# Nanobody design against a ribbon-helix-helix protein

The target was a ribbon-helix-helix domain-containing protein from Pseudomonadota.

Target sequence: MTDISSIYHPPVKRSVEIAGHKTSISLEPLFWDWLRKVAEEEGIPINALVARIDVERIGADNPPGLAGAIRQWLAARALGRHGG

Starting nanobody, numbered sequentially along the chain: QVQLQESGGGLVQAGGSLRLSCTTSGLTSNDAYMSWFRQAPGEEREFVGAIDVGTGFTDYADSVKGRFTISRDNAKNTFYLQMNSLKTEDTAVYYCAALVPAPGNSDRRELYWGQGTQVTVSS

All structures and effects on binding came from a structure prediction model's assessment of the interface, and none was measured.

1. The first step combined D59L, P101A, S106T and R109Q, and predicted affinity decreased sharply. In the starting binder, D59 in CDR2 formed a salt bridge with target R52. In CDR3, P101 lay against target A19 and H21, S106 touched H21, and R109 paired with target D54. The variant could not be placed reliably. Losing both salt bridges was a plausible cause, though no replacement was isolated.

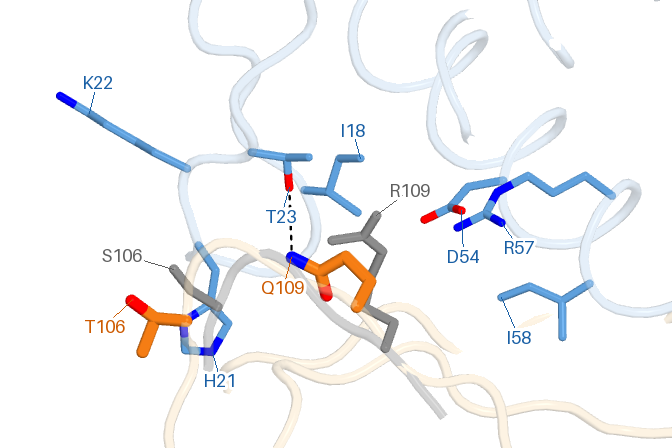
R109Q and S106T near target I18, H21, T23 and D54, with old side chains gray, new ones orange and target residues blue. Throughout, dashed lines are the polar contacts of just the one model drawn; some don't hold up in repeat predictions, and the text doesn't count them.

2. S106I alone left predicted affinity about level and was not kept. Isoleucine rested against target H21 as serine had, so extra hydrophobic bulk seemed to offer little here.

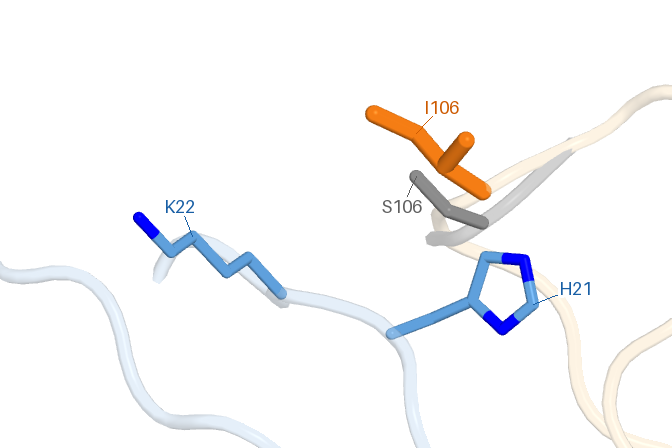
S106I beside target H21 and K22.

3. With Y33Q, S35G, L99M and R109S, the design came out far behind in the prediction. Binder Y33 in CDR1 had covered target A51 and V55, while L99 in CDR3 touched V55 and S35 grazed it. No dependable pose emerged, perhaps because this hydrophobic cover was disturbed just as R109 lost its salt bridge.

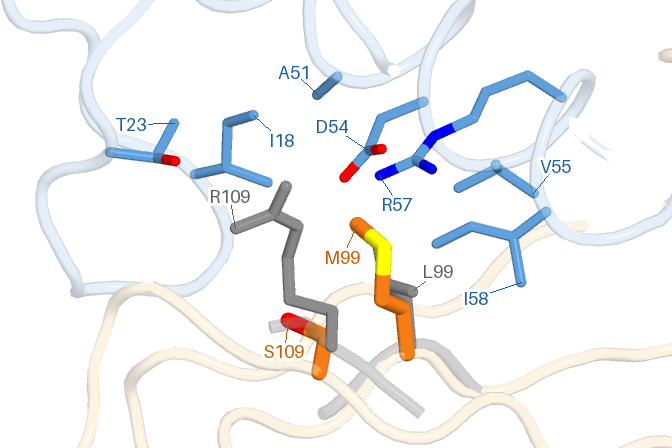
R109S and L99M laid onto the earlier pose, near target I18, D54, V55 and I58.

4. A32V in CDR1 was computed to be favorable and became the running best. Valine only brushed target A19, as alanine had. Elsewhere, binder D31 gained a hydrogen bond to target H21, while binder L99 and D62 lost contact with target V55 and G84, respectively. The benefit may have been indirect, with the branched side chain settling the loop.

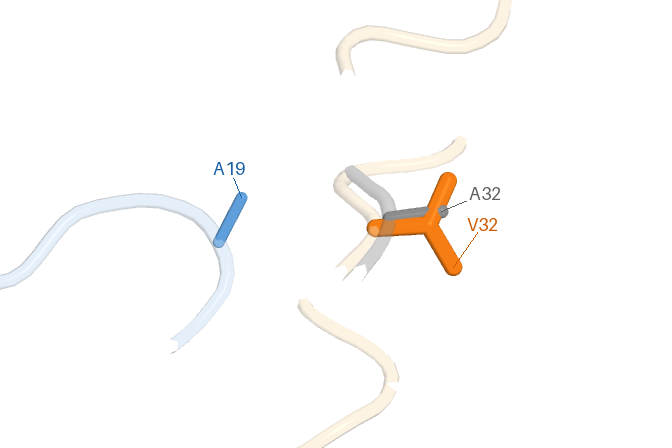
A32V next to target A19.

5. D107K in CDR3 was inferior by the score. The aspartate had hydrogen-bonded to target T23, which lysine scarcely reached, and binder L99's renewed contact with target V55 did not compensate. A short hydrogen-bond acceptor probably suited this strand better than a long cation, particularly with target K22 nearby.

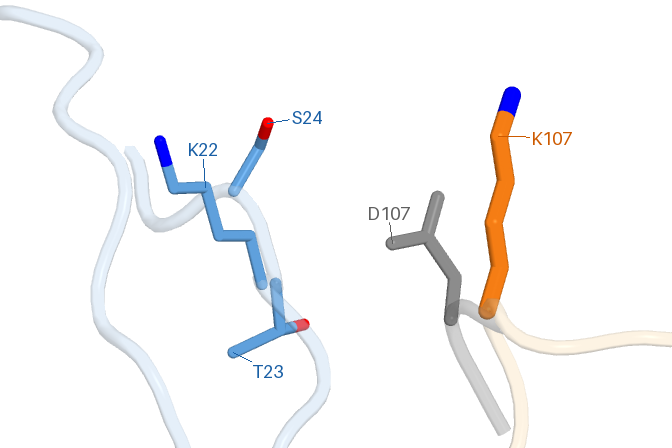
D107K alongside target K22, T23 and S24.

6. Predicted affinity decreased with T55N, A102V, N105D and R109Y. Binder N55 made a new hydrogen bond to the backbone of target E17, D105 bonded through its backbone to target H21, and V102 made no lasting contact. Y109 hydrogen-bonded to target I18, H21 and T23 but gave up the salt bridge to target D54. That charge pair may have outweighed the new bonds, although the combination left the cause open.

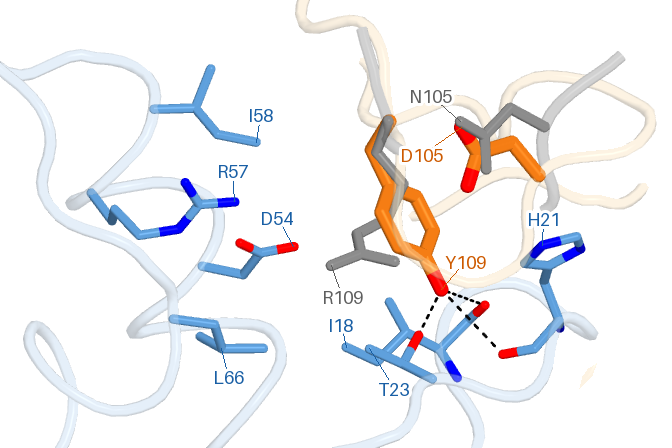
R109Y and N105D near target I18, H21, T23 and D54.

7. Y33L, on its own, put the design far behind the running best in the prediction. Without the tyrosine lying on target A51 and V55, the binder had no well-defined pose. Leucine kept the hydrophobic character, so the helix apparently required the ring's reach, flat face or hydroxyl.

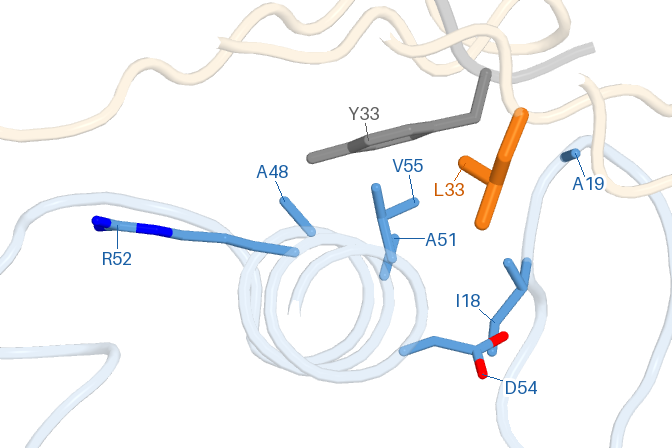
Y33L near target A51, R52 and V55.

8. G54S in CDR2 was superior by the score and joined A32V in the running best. The glycine had made no steady contact, whereas serine nestled against target A19 and hydrogen-bonded to the backbone of G20. A small polar side chain seemed well matched to this loop's exposed backbone.

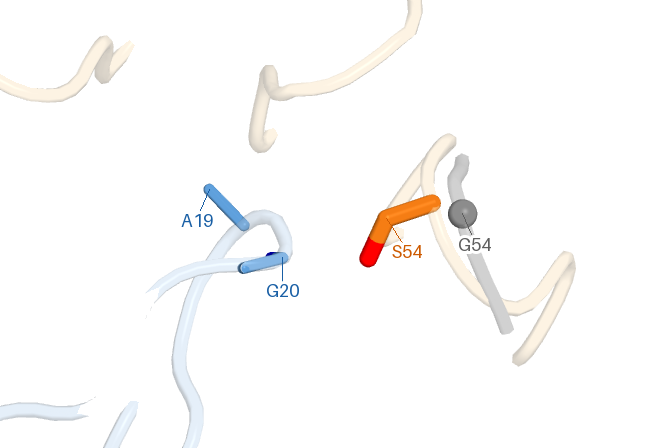
G54S beside target A19 and G20.

9. Y33I was computed to be strongly unfavorable. Isoleucine lay against target I18 and A19 instead of A51 and V55. As with leucine, an aliphatic side chain apparently could not stand in for tyrosine on the helix.

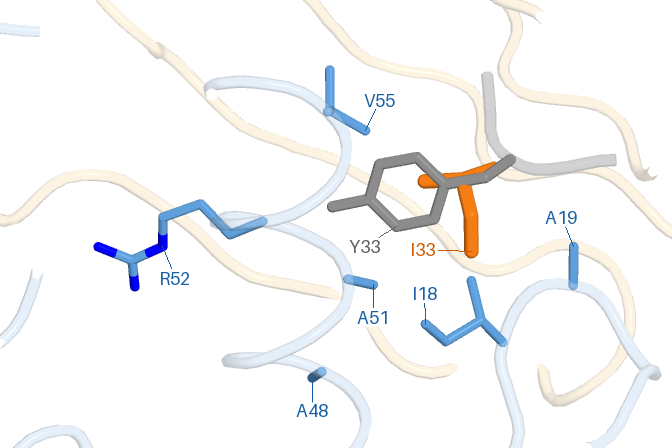
Y33I among target I18, A19, A51 and V55.

10. L99F brought a large decrease in predicted affinity. Phenylalanine extended the leucine's contact with target V55 to D54 and I58, but binder R109 shifted, leaving target T23 and bonding to the backbones of I18 and H21. The ring may have crowded its neighbor, though the contacts alone did not explain so large a loss.

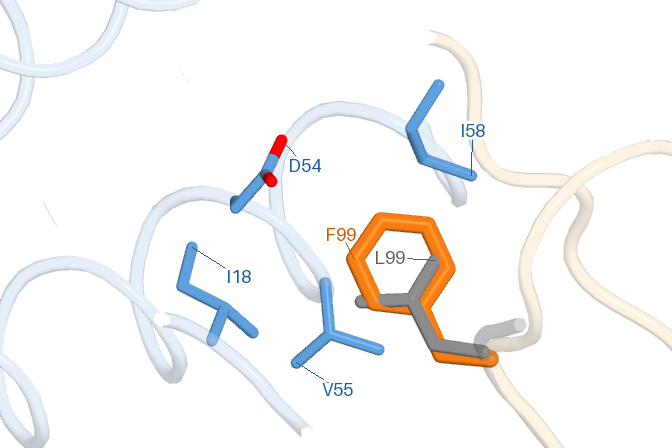
L99F near target D54, V55 and I58.

11. The reversions V32A and S54G, together with S106P and D107N, were far inferior by the score. Binder position 54 lost its bond to target G20, and N107 lost the aspartate's bonds to target T23 and the S24 backbone. Binder D52 also released the backbone of target A19, while P106 still touched H21. Undoing two earlier gains probably contributed, so the proline could not be judged.

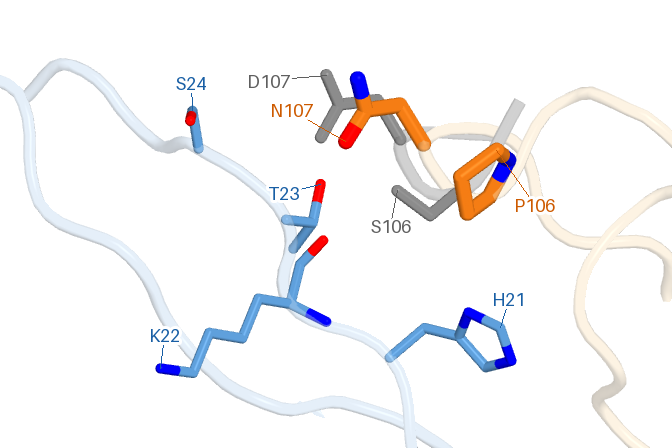
D107N and S106P along target H21, K22, T23 and S24.

12. The set F57I, A102V, N105D and S106P came out ahead in the prediction, and all four entered the running best. In CDR2, binder F57 had spanned target I44, P45 and A48, whereas isoleucine touched only P45, and binder D59 now met I44. P106 traded contact with target H21 for a backbone hydrogen bond to T23, and binder Y33 gained one to the backbone of target R52. V102 and D105 made no steady contact. Proline may have stiffened CDR3 usefully, but no single replacement could be credited. The three CDR3 replacements had all appeared in losing combinations, which showed how a group can mask its members' effects.

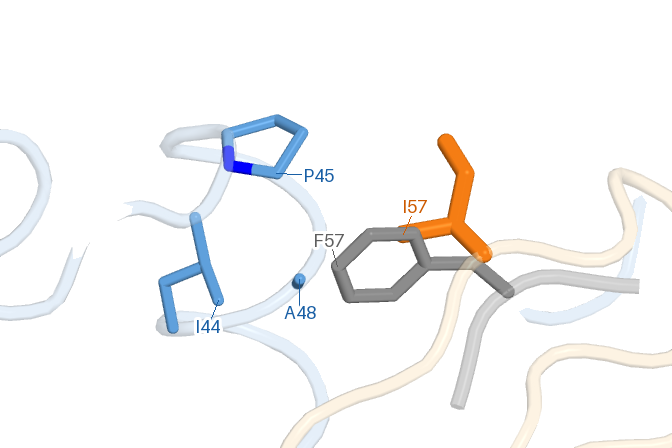
F57I near target I44, P45 and A48.

13. Predicted affinity decreased steeply with D31F, D59W, L99R and P101H, and no credible pose remained. The set removed the groups that had bonded to target H21 and R52, put a charge where leucine had met target V55, and enlarged the residue against A19 and H21. Any of these could have been responsible.

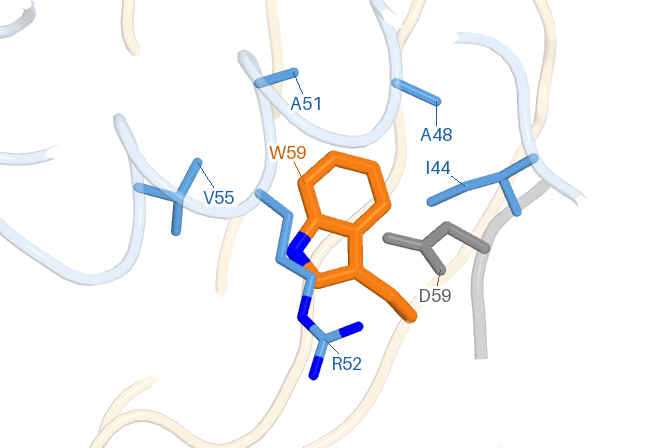
D59W near target I44, A48 and R52.

14. D52K in CDR2 was, by itself, computed to be highly unfavorable. The binder's aspartate had hydrogen-bonded to the backbone of target A19, and with lysine the complex could not be modelled with confidence. Lysine's length and inability to accept a hydrogen bond probably made it a poor fit against this loop.

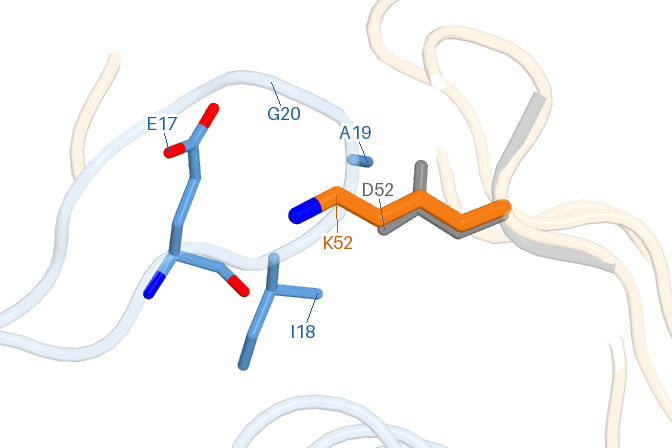
D52K laid onto the earlier pose, beside target E17, I18, A19 and G20.

15. D59V, L99H, P106G and R109Y together fell far behind in the prediction, with no reliable placement. The side chains pairing with target R52 and D54 were gone, a polar ring replaced the leucine on target V55, and flexible glycine replaced the proline at target T23. The result echoed the first step, again without separating the causes.

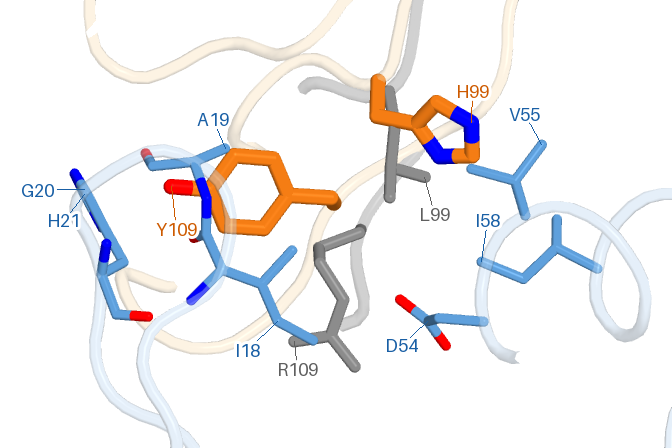
R109Y and L99H laid onto the earlier pose, near target I18, H21, D54 and V55.

16. D31N made no appreciable difference to the score and was not adopted. Asparagine preserved both the packing and the hydrogen bond with target H21, suggesting that the charge was dispensable.

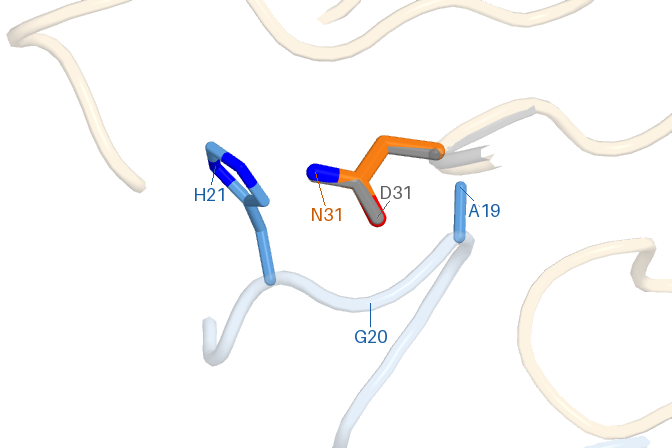
D31N next to target A19, G20 and H21.

The best design came from step 12 and carried A32V, G54S, F57I, A102V, N105D and S106P. It was far superior to the start by the score, and its interface was predicted with confidence.

Final sequence: QVQLQESGGGLVQAGGSLRLSCTTSGLTSNDVYMSWFRQAPGEEREFVGAIDVSTGITDYADSVKGRFTISRDNAKNTFYLQMNSLKTEDTAVYYCAALVPVPGDPDRRELYWGQGTQVTVSS

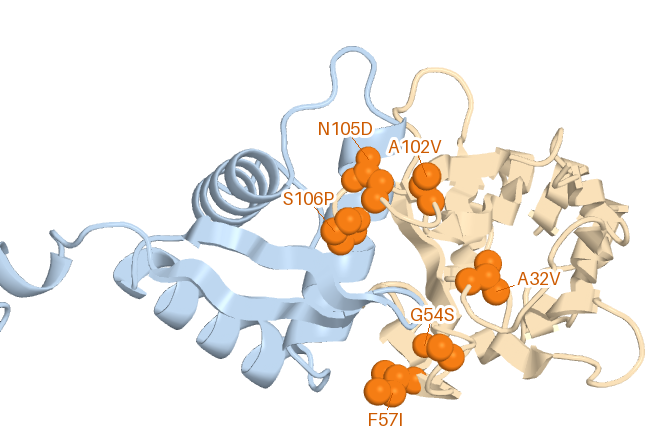
The final complex, with the target pale blue, the binder pale orange and side chains that differ from the start as orange spheres.

On the target's helix, the predictions favored hydrophobic cover around A51, V55 and I58, supplied by binder Y33, F37, L99 and L111. Tyrosine at 33 was preferred strongly over leucine or isoleucine, as was leucine at 99 over phenylalanine. Salt bridges from binder D59 to target R52 and from binder R109 to target D54 flanked this patch. Every variant that replaced either residue fell behind, although neither was changed alone.

Along target A19 to T23, the predictions favored short hydrogen-bonding side chains on the binder: aspartate at 52 and 107, serine at 54, and aspartate or asparagine at 31. Valine at 32 helped, probably indirectly, while I57, V102, D105 and P106 were supported only as a group. The replacements to avoid, by these predictions, were lysine at binder 52 or 107, an aliphatic residue at 33 and added bulk at 99.